# Minibinder replacements against a DUF7674 domain-containing protein

The target is a DUF7674 domain-containing protein from Actinomycetes.

Target sequence: MAITAAQVPGLLVAASGWIAEAWQDAAEDNADPDSPGGRLGYLDAGAVVSRLADELAAGRTDGFDVLFDLVERLVTEGDDYVSELGVIGYLEGMQMDTVTSRGLDPEAFAPWLRPTSARYWAALHRFWESGTPIPDLRS

Starting binder sequence: SSLEEKKEKLIKMIEEEAEKVSDEGLPKYIIKVKADKVKGVKNRLRRAESDEEILKVLEDGYELMSDSPEFQEVMEKLIEAHRGS

Here is the predicted structure of the unmutated complex.
């Protein structure tokens, strides 16, 4: 059974620590009954990635294993929406201004990438460099 | 009420201006986040209970939706028009 959008909040809260805190801080503002799982999933992802960037900037990596395991599950076990959220909301989000505006190098995340996430990470770079479309790597 | 009419007008203006902004050539991340940001601003406007809360939503929404110069200009104009009323 694929991970649905409605299940994603529970997975973020179960990750505990700063991951759960980031989600909880955004929980009321990002509720949306008309969106998948009742959530503005890309804003939830942004809140988590923003906190991830703060953690990296401070040299703290507690919770990185948990987060990157979760992102790999979203990408590989998610339905169409959740898988795209994993690739675009989380992986591409980690390459964008949320991270770079803090003066951080997104490649600092590379050691944490799980196998499918790493392939998508590379595909996202190729899209930025040459316009090559991001493939569907789920199977 | 006058407040509800103001909120409805602002929501419609945001919808119309968001539809005018081109997504061509943008990364999927920017497109997806912008779509969710627009929804979030509308939801917060629906919950707002005063002119002060409306202004805060518009000001906060501007910060959350600052990825496109065209959209930033629209939001700045909306904030200015609202303060001038």
């Amino acid at each position: 059974m694929a991970i649905t959008a409605a299940q994603v909040p529970g997975l973020l809260v179960a990750a505990s620590g700063w991951i759960a805190e980031a989600w909880q801080d955004a929980a009321e503002d990002n509720a949306d009954p008309d969106s998948p799982g009742g959530r503005l999933g890309y804003l939830d992802a942004g809140a988590v990635v923003s906190r991830l960037a703060d953690e990296l900037a401070a040299g703290r990596t507690d919770g990185f294993d948990v987060l990157f395991d979760l992102v790999e599950r979203l990408v590989t076990e998610g339905d169409d929406y959740v898988s795209e959220l994993g690739v675009i909301g989380y992986l591409e989000g980690m390459q964008m201004d949320t991270v770079t505006s803090r003066g951080l190098d997104p490649e600092a995340f590379a050691p944490w990438l799980r196998p499918t996430s790493a392939r998508y990470w590379a595909a996202l770079h190729r899209f930025w460099e040459s316009g090559t479309p991001i493939p569907d790597l789920r199977s | 009420s006058s407040l509800e009419e103001k909120k409805e007008k602002l929501i419609k203006m945001i919808e119309e201006e968001a539809e005018k902004v081109s997504d061509e050539g943008l990364p999927k991340y920017i497109i997806k986040v912008k779509a969710d940001k627009v929804k979030g601003v509308k939801n917060r406007l629906r919950r707002a209970e005063s002119d002060e809360e409306i202004l805060k939503v518009l000001e906060d929404g501007y910060e959350l939706m600052s990825d496109s110069p065209e959209f930033q200009e629209v939001m700045e104009k909306l904030i200015e028009a609202h303060r001038g009323s």

Every structure and every effect on binding here is a computed prediction, presumably a fair guess but never a measurement.

1. Is D36E a gain or a loss for binding? D36, in the binder's second helix, rests against target L40, Y42 and L43 and hydrogen-bonds to the backbone of G41 and Y42. The prediction is a gain, and this variant becomes the current lead. E36 keeps those contacts and adds a bond to the L43 backbone. Elsewhere, binder Y29 reaches target G89, while binder R47 loses its salt bridge to target D29. The longer side chain probably places its carboxylate better at the start of a target helix, where free backbone NH groups welcome a negative charge.

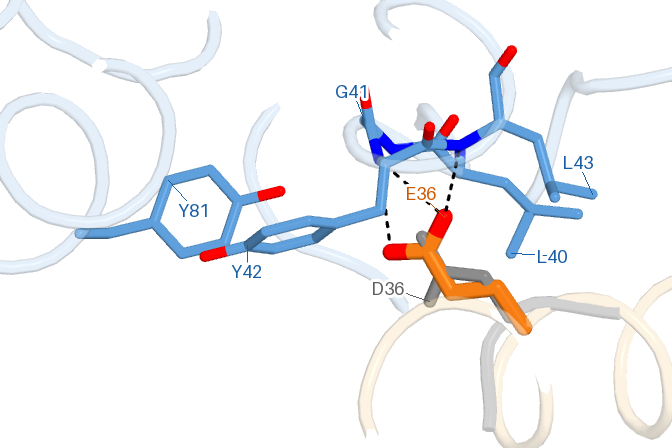
D36E, with the old side chain in gray, the new one in orange, and target L40, G41, Y42, L43 and Y81 in blue. These views use one predicted model apiece and draw its polar contacts as dashes; some don't hold up in repeat predictions, and the text doesn't count them.

2. Does E36W, which replaces the glutamate bonded to the backbone of target G41, Y42 and L43, leave the binder gripping the target better or worse? Far worse, as modelled, so E36 stays. Tryptophan touches the same patch and extends to target S35 and Y81, but makes none of the backbone bonds. Binder K28 and I30 also lose their respective links to target E84 and M96. Added bulk apparently cannot stand in for well-placed hydrogen bonds.

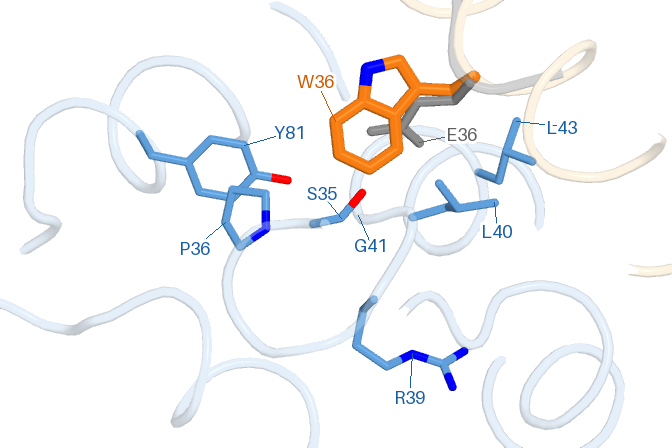
E36W among target residues including S35, L40, G41, L43 and Y81.

3. Does K12E, at a first-helix position with no lasting target contact, reduce affinity? No, predicted affinity seems steady, and the replacement is not kept. The glutamate finds no partner on the target either, which is probably why reversing the charge matters so little.

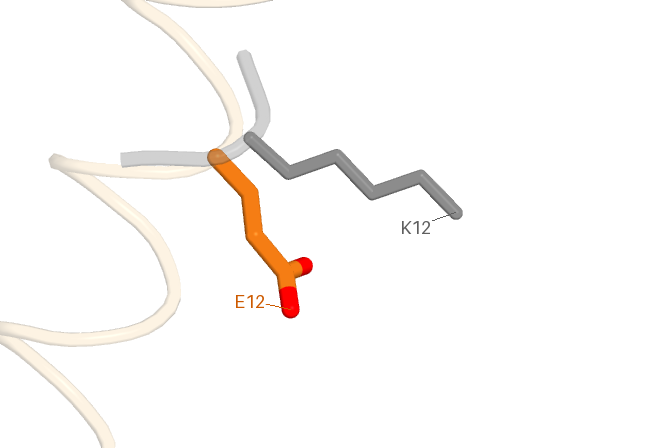
K12E, with no target residue near enough to draw.

4. Is E17L a gain or a loss? Binder E17 also lies in the first helix, clear of the target. The computed result of this step is a wash, and the current lead stands. Leucine likewise makes no steady contact, so its hydrophobic side chain presumably adds nothing to the interface.

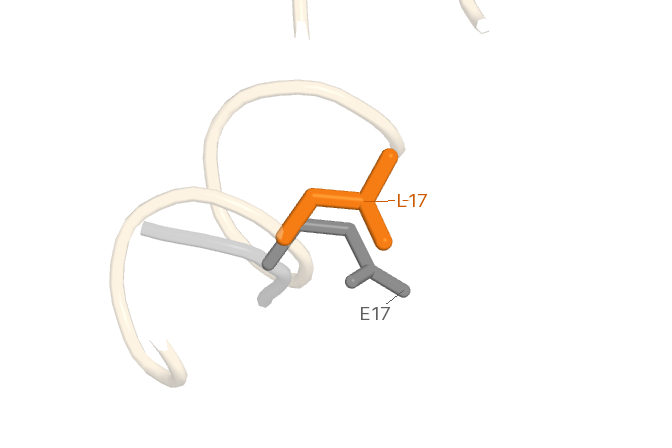
E17L, with no target residue within drawing range.

5. Is binding better or worse with P27V? P27 sits in the loop before the binder's second helix and leans on target M96 and W128. Predicted binding is far worse, so proline stays. Valine keeps W128 but trades M96 for target F127, and binder Y29 loses its contact with target G89 and its backbone hydrogen bond to target E92. New salt bridges from binder K39 to target D32 and D34 do not make up the difference. Proline's rigid ring may both fit this surface and hold the loop in shape.

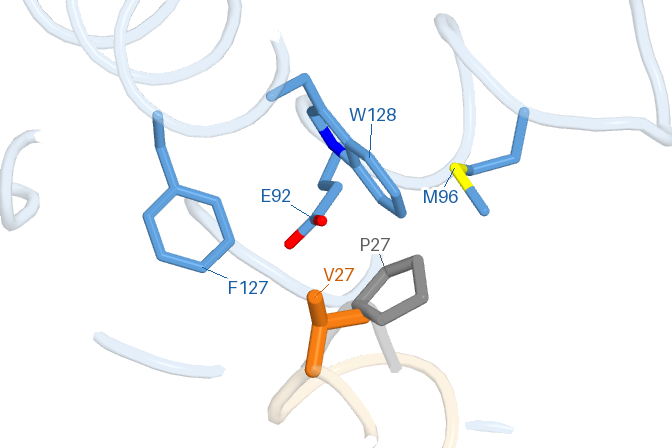
P27V beside target E92, M96, F127 and W128.

6. Does Y29E reduce affinity? Y29, early in the binder's second helix, lies across target I88, G89, E92, G93 and M96, with a backbone hydrogen bond to E92. Yes, affinity is predicted to fall, and tyrosine is retained. Glutamate touches only I88 and E92 and lacks the bond. It probably covers this glycine-lined surface poorly, and it brings a negative charge near an acidic target residue.

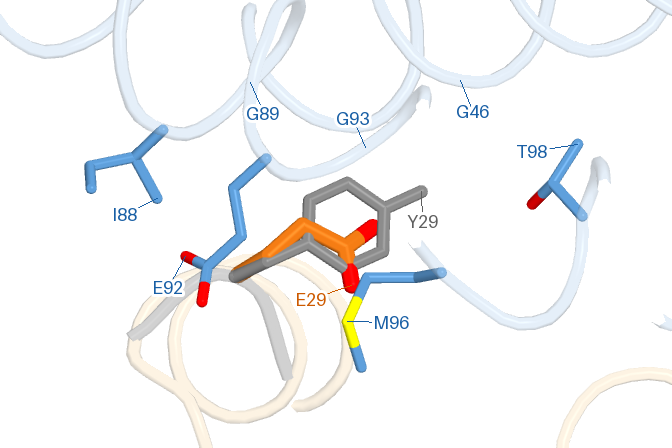
Y29E with target residues including I88, G89, E92, G93 and M96.

7. Would N43S count as a gain or a loss? N43, farther along the binder's second helix, hydrogen-bonds to target D32 and the backbone of A31. The step is predicted to be neither, so N43 remains. Serine keeps only the D32 bond. A salt bridge forms between binder R46 and target D34, while the one between binder K28 and target E84 goes. A small polar group may suffice here, or the changes may cancel.

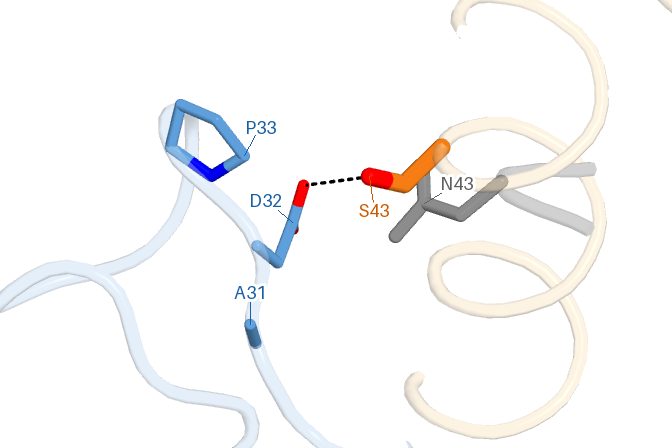
N43S next to target A31, D32 and P33.

8. Does Y29A leave the binder holding the target better or worse than the current lead? It replaces the tyrosine spanning target I88, G89, E92, G93 and M96. Predicted binding is far worse, and the current lead is unchanged. Alanine reaches only I88 and E92, and the backbone bond disappears. Since alanine carries no charge, lost surface coverage looks like the main problem at this position.

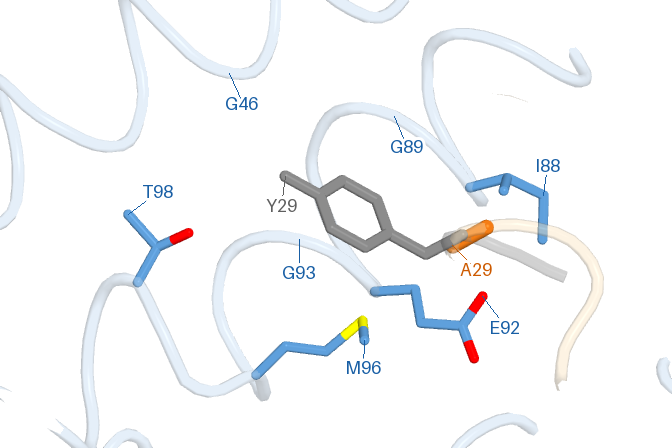
Y29A facing target residues including I88, G89, E92, G93 and M96.

9. Does P27A, replacing the loop proline that meets target M96 and W128, lower affinity? Yes, modelled affinity drops, though less than with valine, and P27 stays. Alanine holds on to W128 alone, while binder K39 gains a salt bridge to target D32. Both replacements give up the M96 contact and the constrained backbone, suggesting that proline's shape matters beyond its being nonpolar.

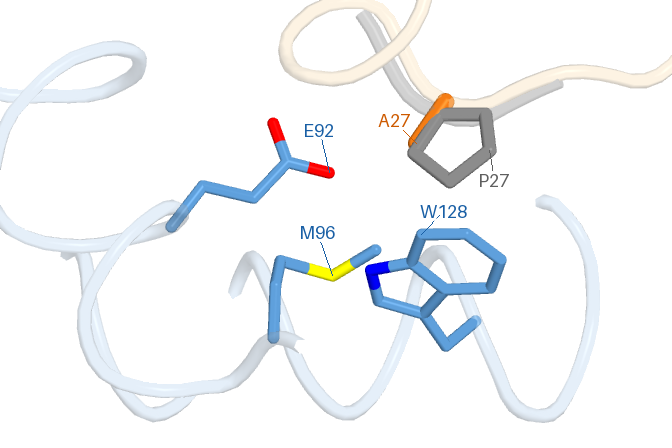
P27A near target E92, M96 and W128.

10. Is Y29I a gain or a loss, with a branched side chain replacing the ring that lies over the target from I88 to M96? A predicted loss, so it is set aside. Isoleucine preserves contact with target I88, G89, E92 and M96, along with the backbone bond, but misses G93. Glycines leave a shallow surface on a helix, which a long, flat ring probably covers best.

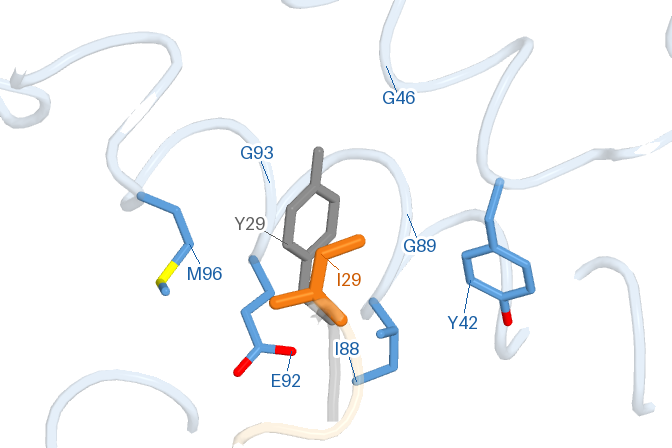
Y29I with target residues including Y42, I88, G89, E92, G93 and M96.

11. With K37R, at a second-helix lysine that only grazes target L43, does the binder hold on better or worse? Neither: computed binding looks about equal, and arginine is not carried forward. It too just brushes L43, although binder R47 regains its salt bridge to target D29. One long, charged side chain seems to offer that leucine no more than another.

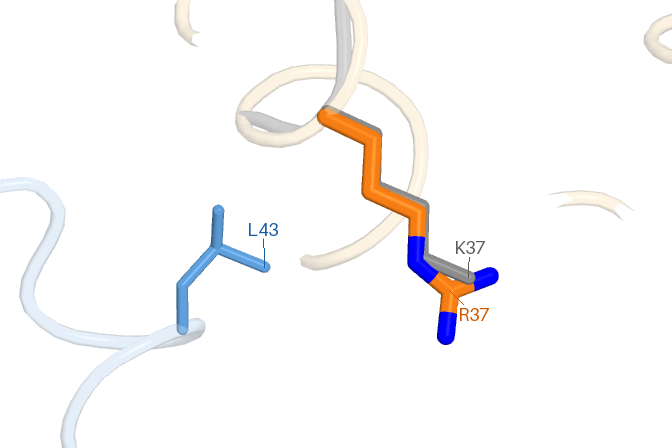
K37R alongside target L43.

12. Does E36M reduce affinity? Binder E36 nestles against target L40, Y42 and L43 while bonding to the backbone from G41 to L43. Yes, predicted affinity falls sharply, and glutamate stays. Methionine touches the same stretch without the hydrogen bonds, and, as in step 2, binder K28 and I30 lose their links to target E84 and M96. Because methionine is close to glutamate in size, the carboxylate is the likely key.

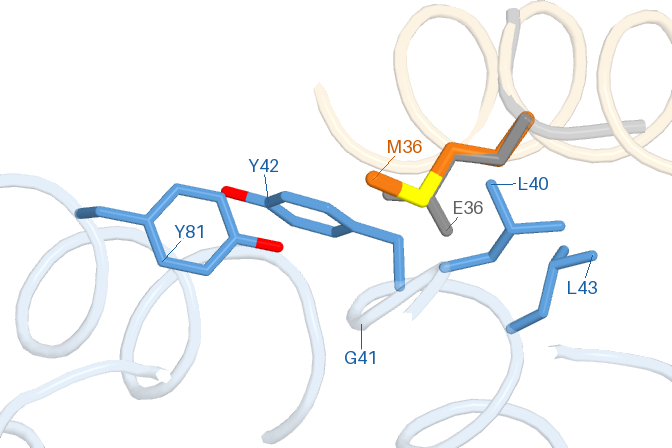
E36M against target L40, G41, Y42, L43 and Y81.

13. Is V33A a gain or a loss, given that this second-helix valine only skims target Y42 and L43? A large loss is predicted, so V33 is kept. Alanine retains faint contact with L43, binder I30 parts from target M96, and binder R44 gains a salt bridge to target D29. These contacts hardly explain so large an effect, though valine may help seat the helix.

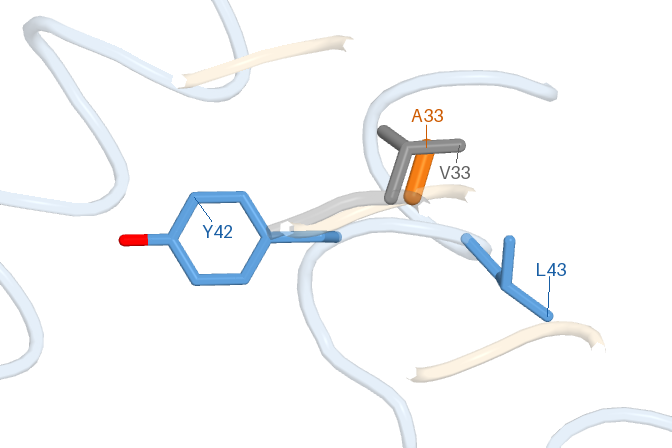
V33A beside target Y42 and L43.

14. Is binding better or worse with G40Q? Binder G40, in the second helix, has only a glancing contact with target L40. Better, as modelled, and the variant becomes the current lead, carrying E36 with it. Glutamine fits against target D29, L40 and L43 and hydrogen-bonds to N30. It probably fills space that glycine leaves empty, offering carbon atoms to the leucines and an amide to their polar neighbor.

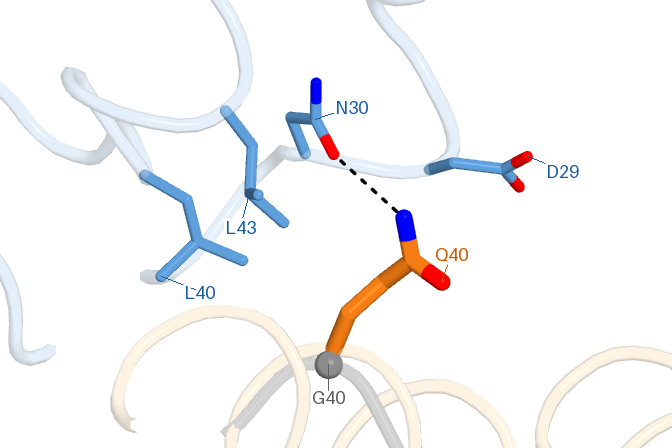
G40Q among target D29, N30, L40 and L43.

15. Does K32L reduce affinity? K32, in the binder's second helix, lies against target Y42 and forms a salt bridge with target E84. No, expected affinity holds steady, and the current lead keeps K32. Leucine preserves the Y42 contact without the bridge, while binder R44 pairs with target D29. The lost bridge may be dispensable, or the new one may compensate.

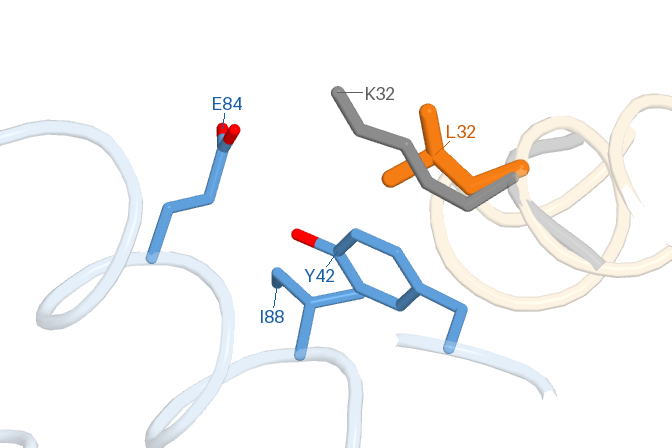
K32L with target Y42, E84 and I88.

16. Is K39I, at a second-helix lysine resting on target L40, a gain or a loss? Seemingly neither in the prediction, so lysine remains. Isoleucine meets the same leucine, suggesting that the carbon atoms of either side chain serve about equally well.

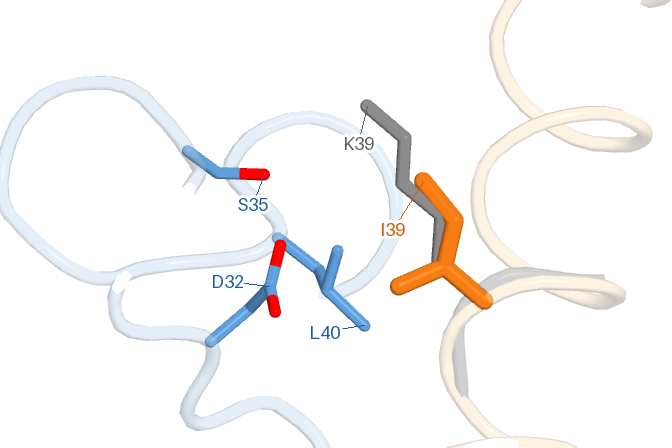
K39I near target D32, S35 and L40.

17. Does the K37V variant bind the target better or worse? In the current lead, binder K37 now sits against target L43. Predicted binding is better, and this variant takes over as the current lead. Valine keeps the L43 contact, and binder R44 settles against target D29 in a salt bridge, although binder D60 also brings a like charge near D29. A compact nonpolar side chain probably suits the leucine better than lysine or arginine does, and the new bridge may contribute.

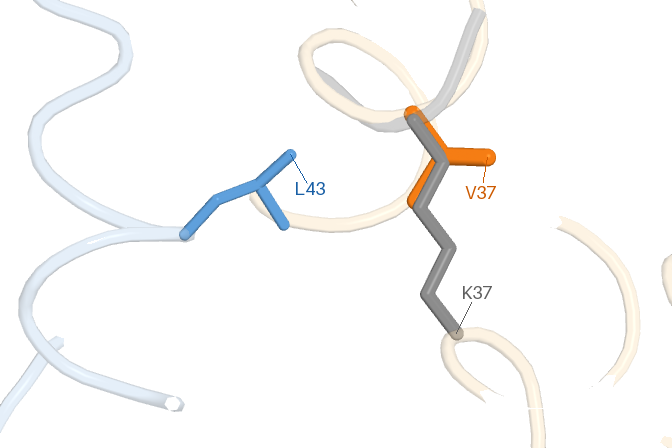
K37V alongside target L43.

The best design overall combines D36E, G40Q and K37V. It is predicted to bind far better than the start, and its interface is modelled with confidence.

Final binder sequence: SSLEEKKEKLIKMIEEEAEKVSDEGLPKYIIKVKAEVVKQVKNRLRRAESDEEILKVLEDGYELMSDSPEFQEVMEKLIEAHRGS

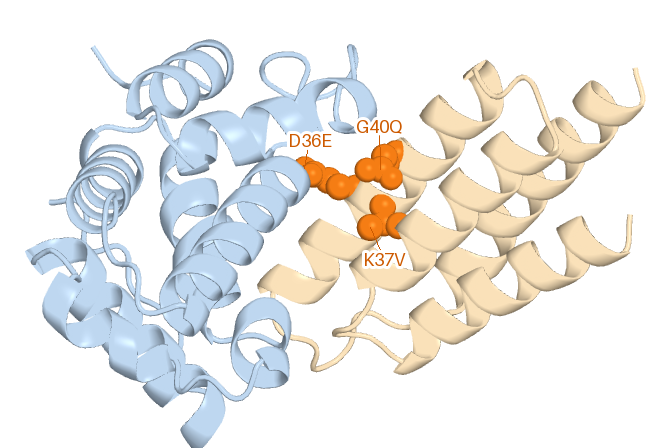
The whole final complex, with the target in pale blue, the binder in pale orange, and the side chains from D36E, K37V and G40Q as orange spheres.

What, then, does this target want from a binder? The predictions favor an interface carried by the binder's second helix and the loop before it. Position 36 calls for a carboxylate, preferably glutamate, to bond with the backbone of target G41, Y42 and L43. Position 29 does best with tyrosine's ring over target G89 and G93, and position 27 with proline against target M96 and W128. Around target L43, the favored binder residues are valines at 33 and 37 and a glutamine at 40 that also reaches target N30.

The predictions tolerate the replacements tried at binder positions 12, 17, 32, 39 and 43. They argue against exchanging the carboxylate at 36 for hydrophobic bulk, removing the ring at 27 or 29, or shrinking V33, even when new salt bridges appear elsewhere.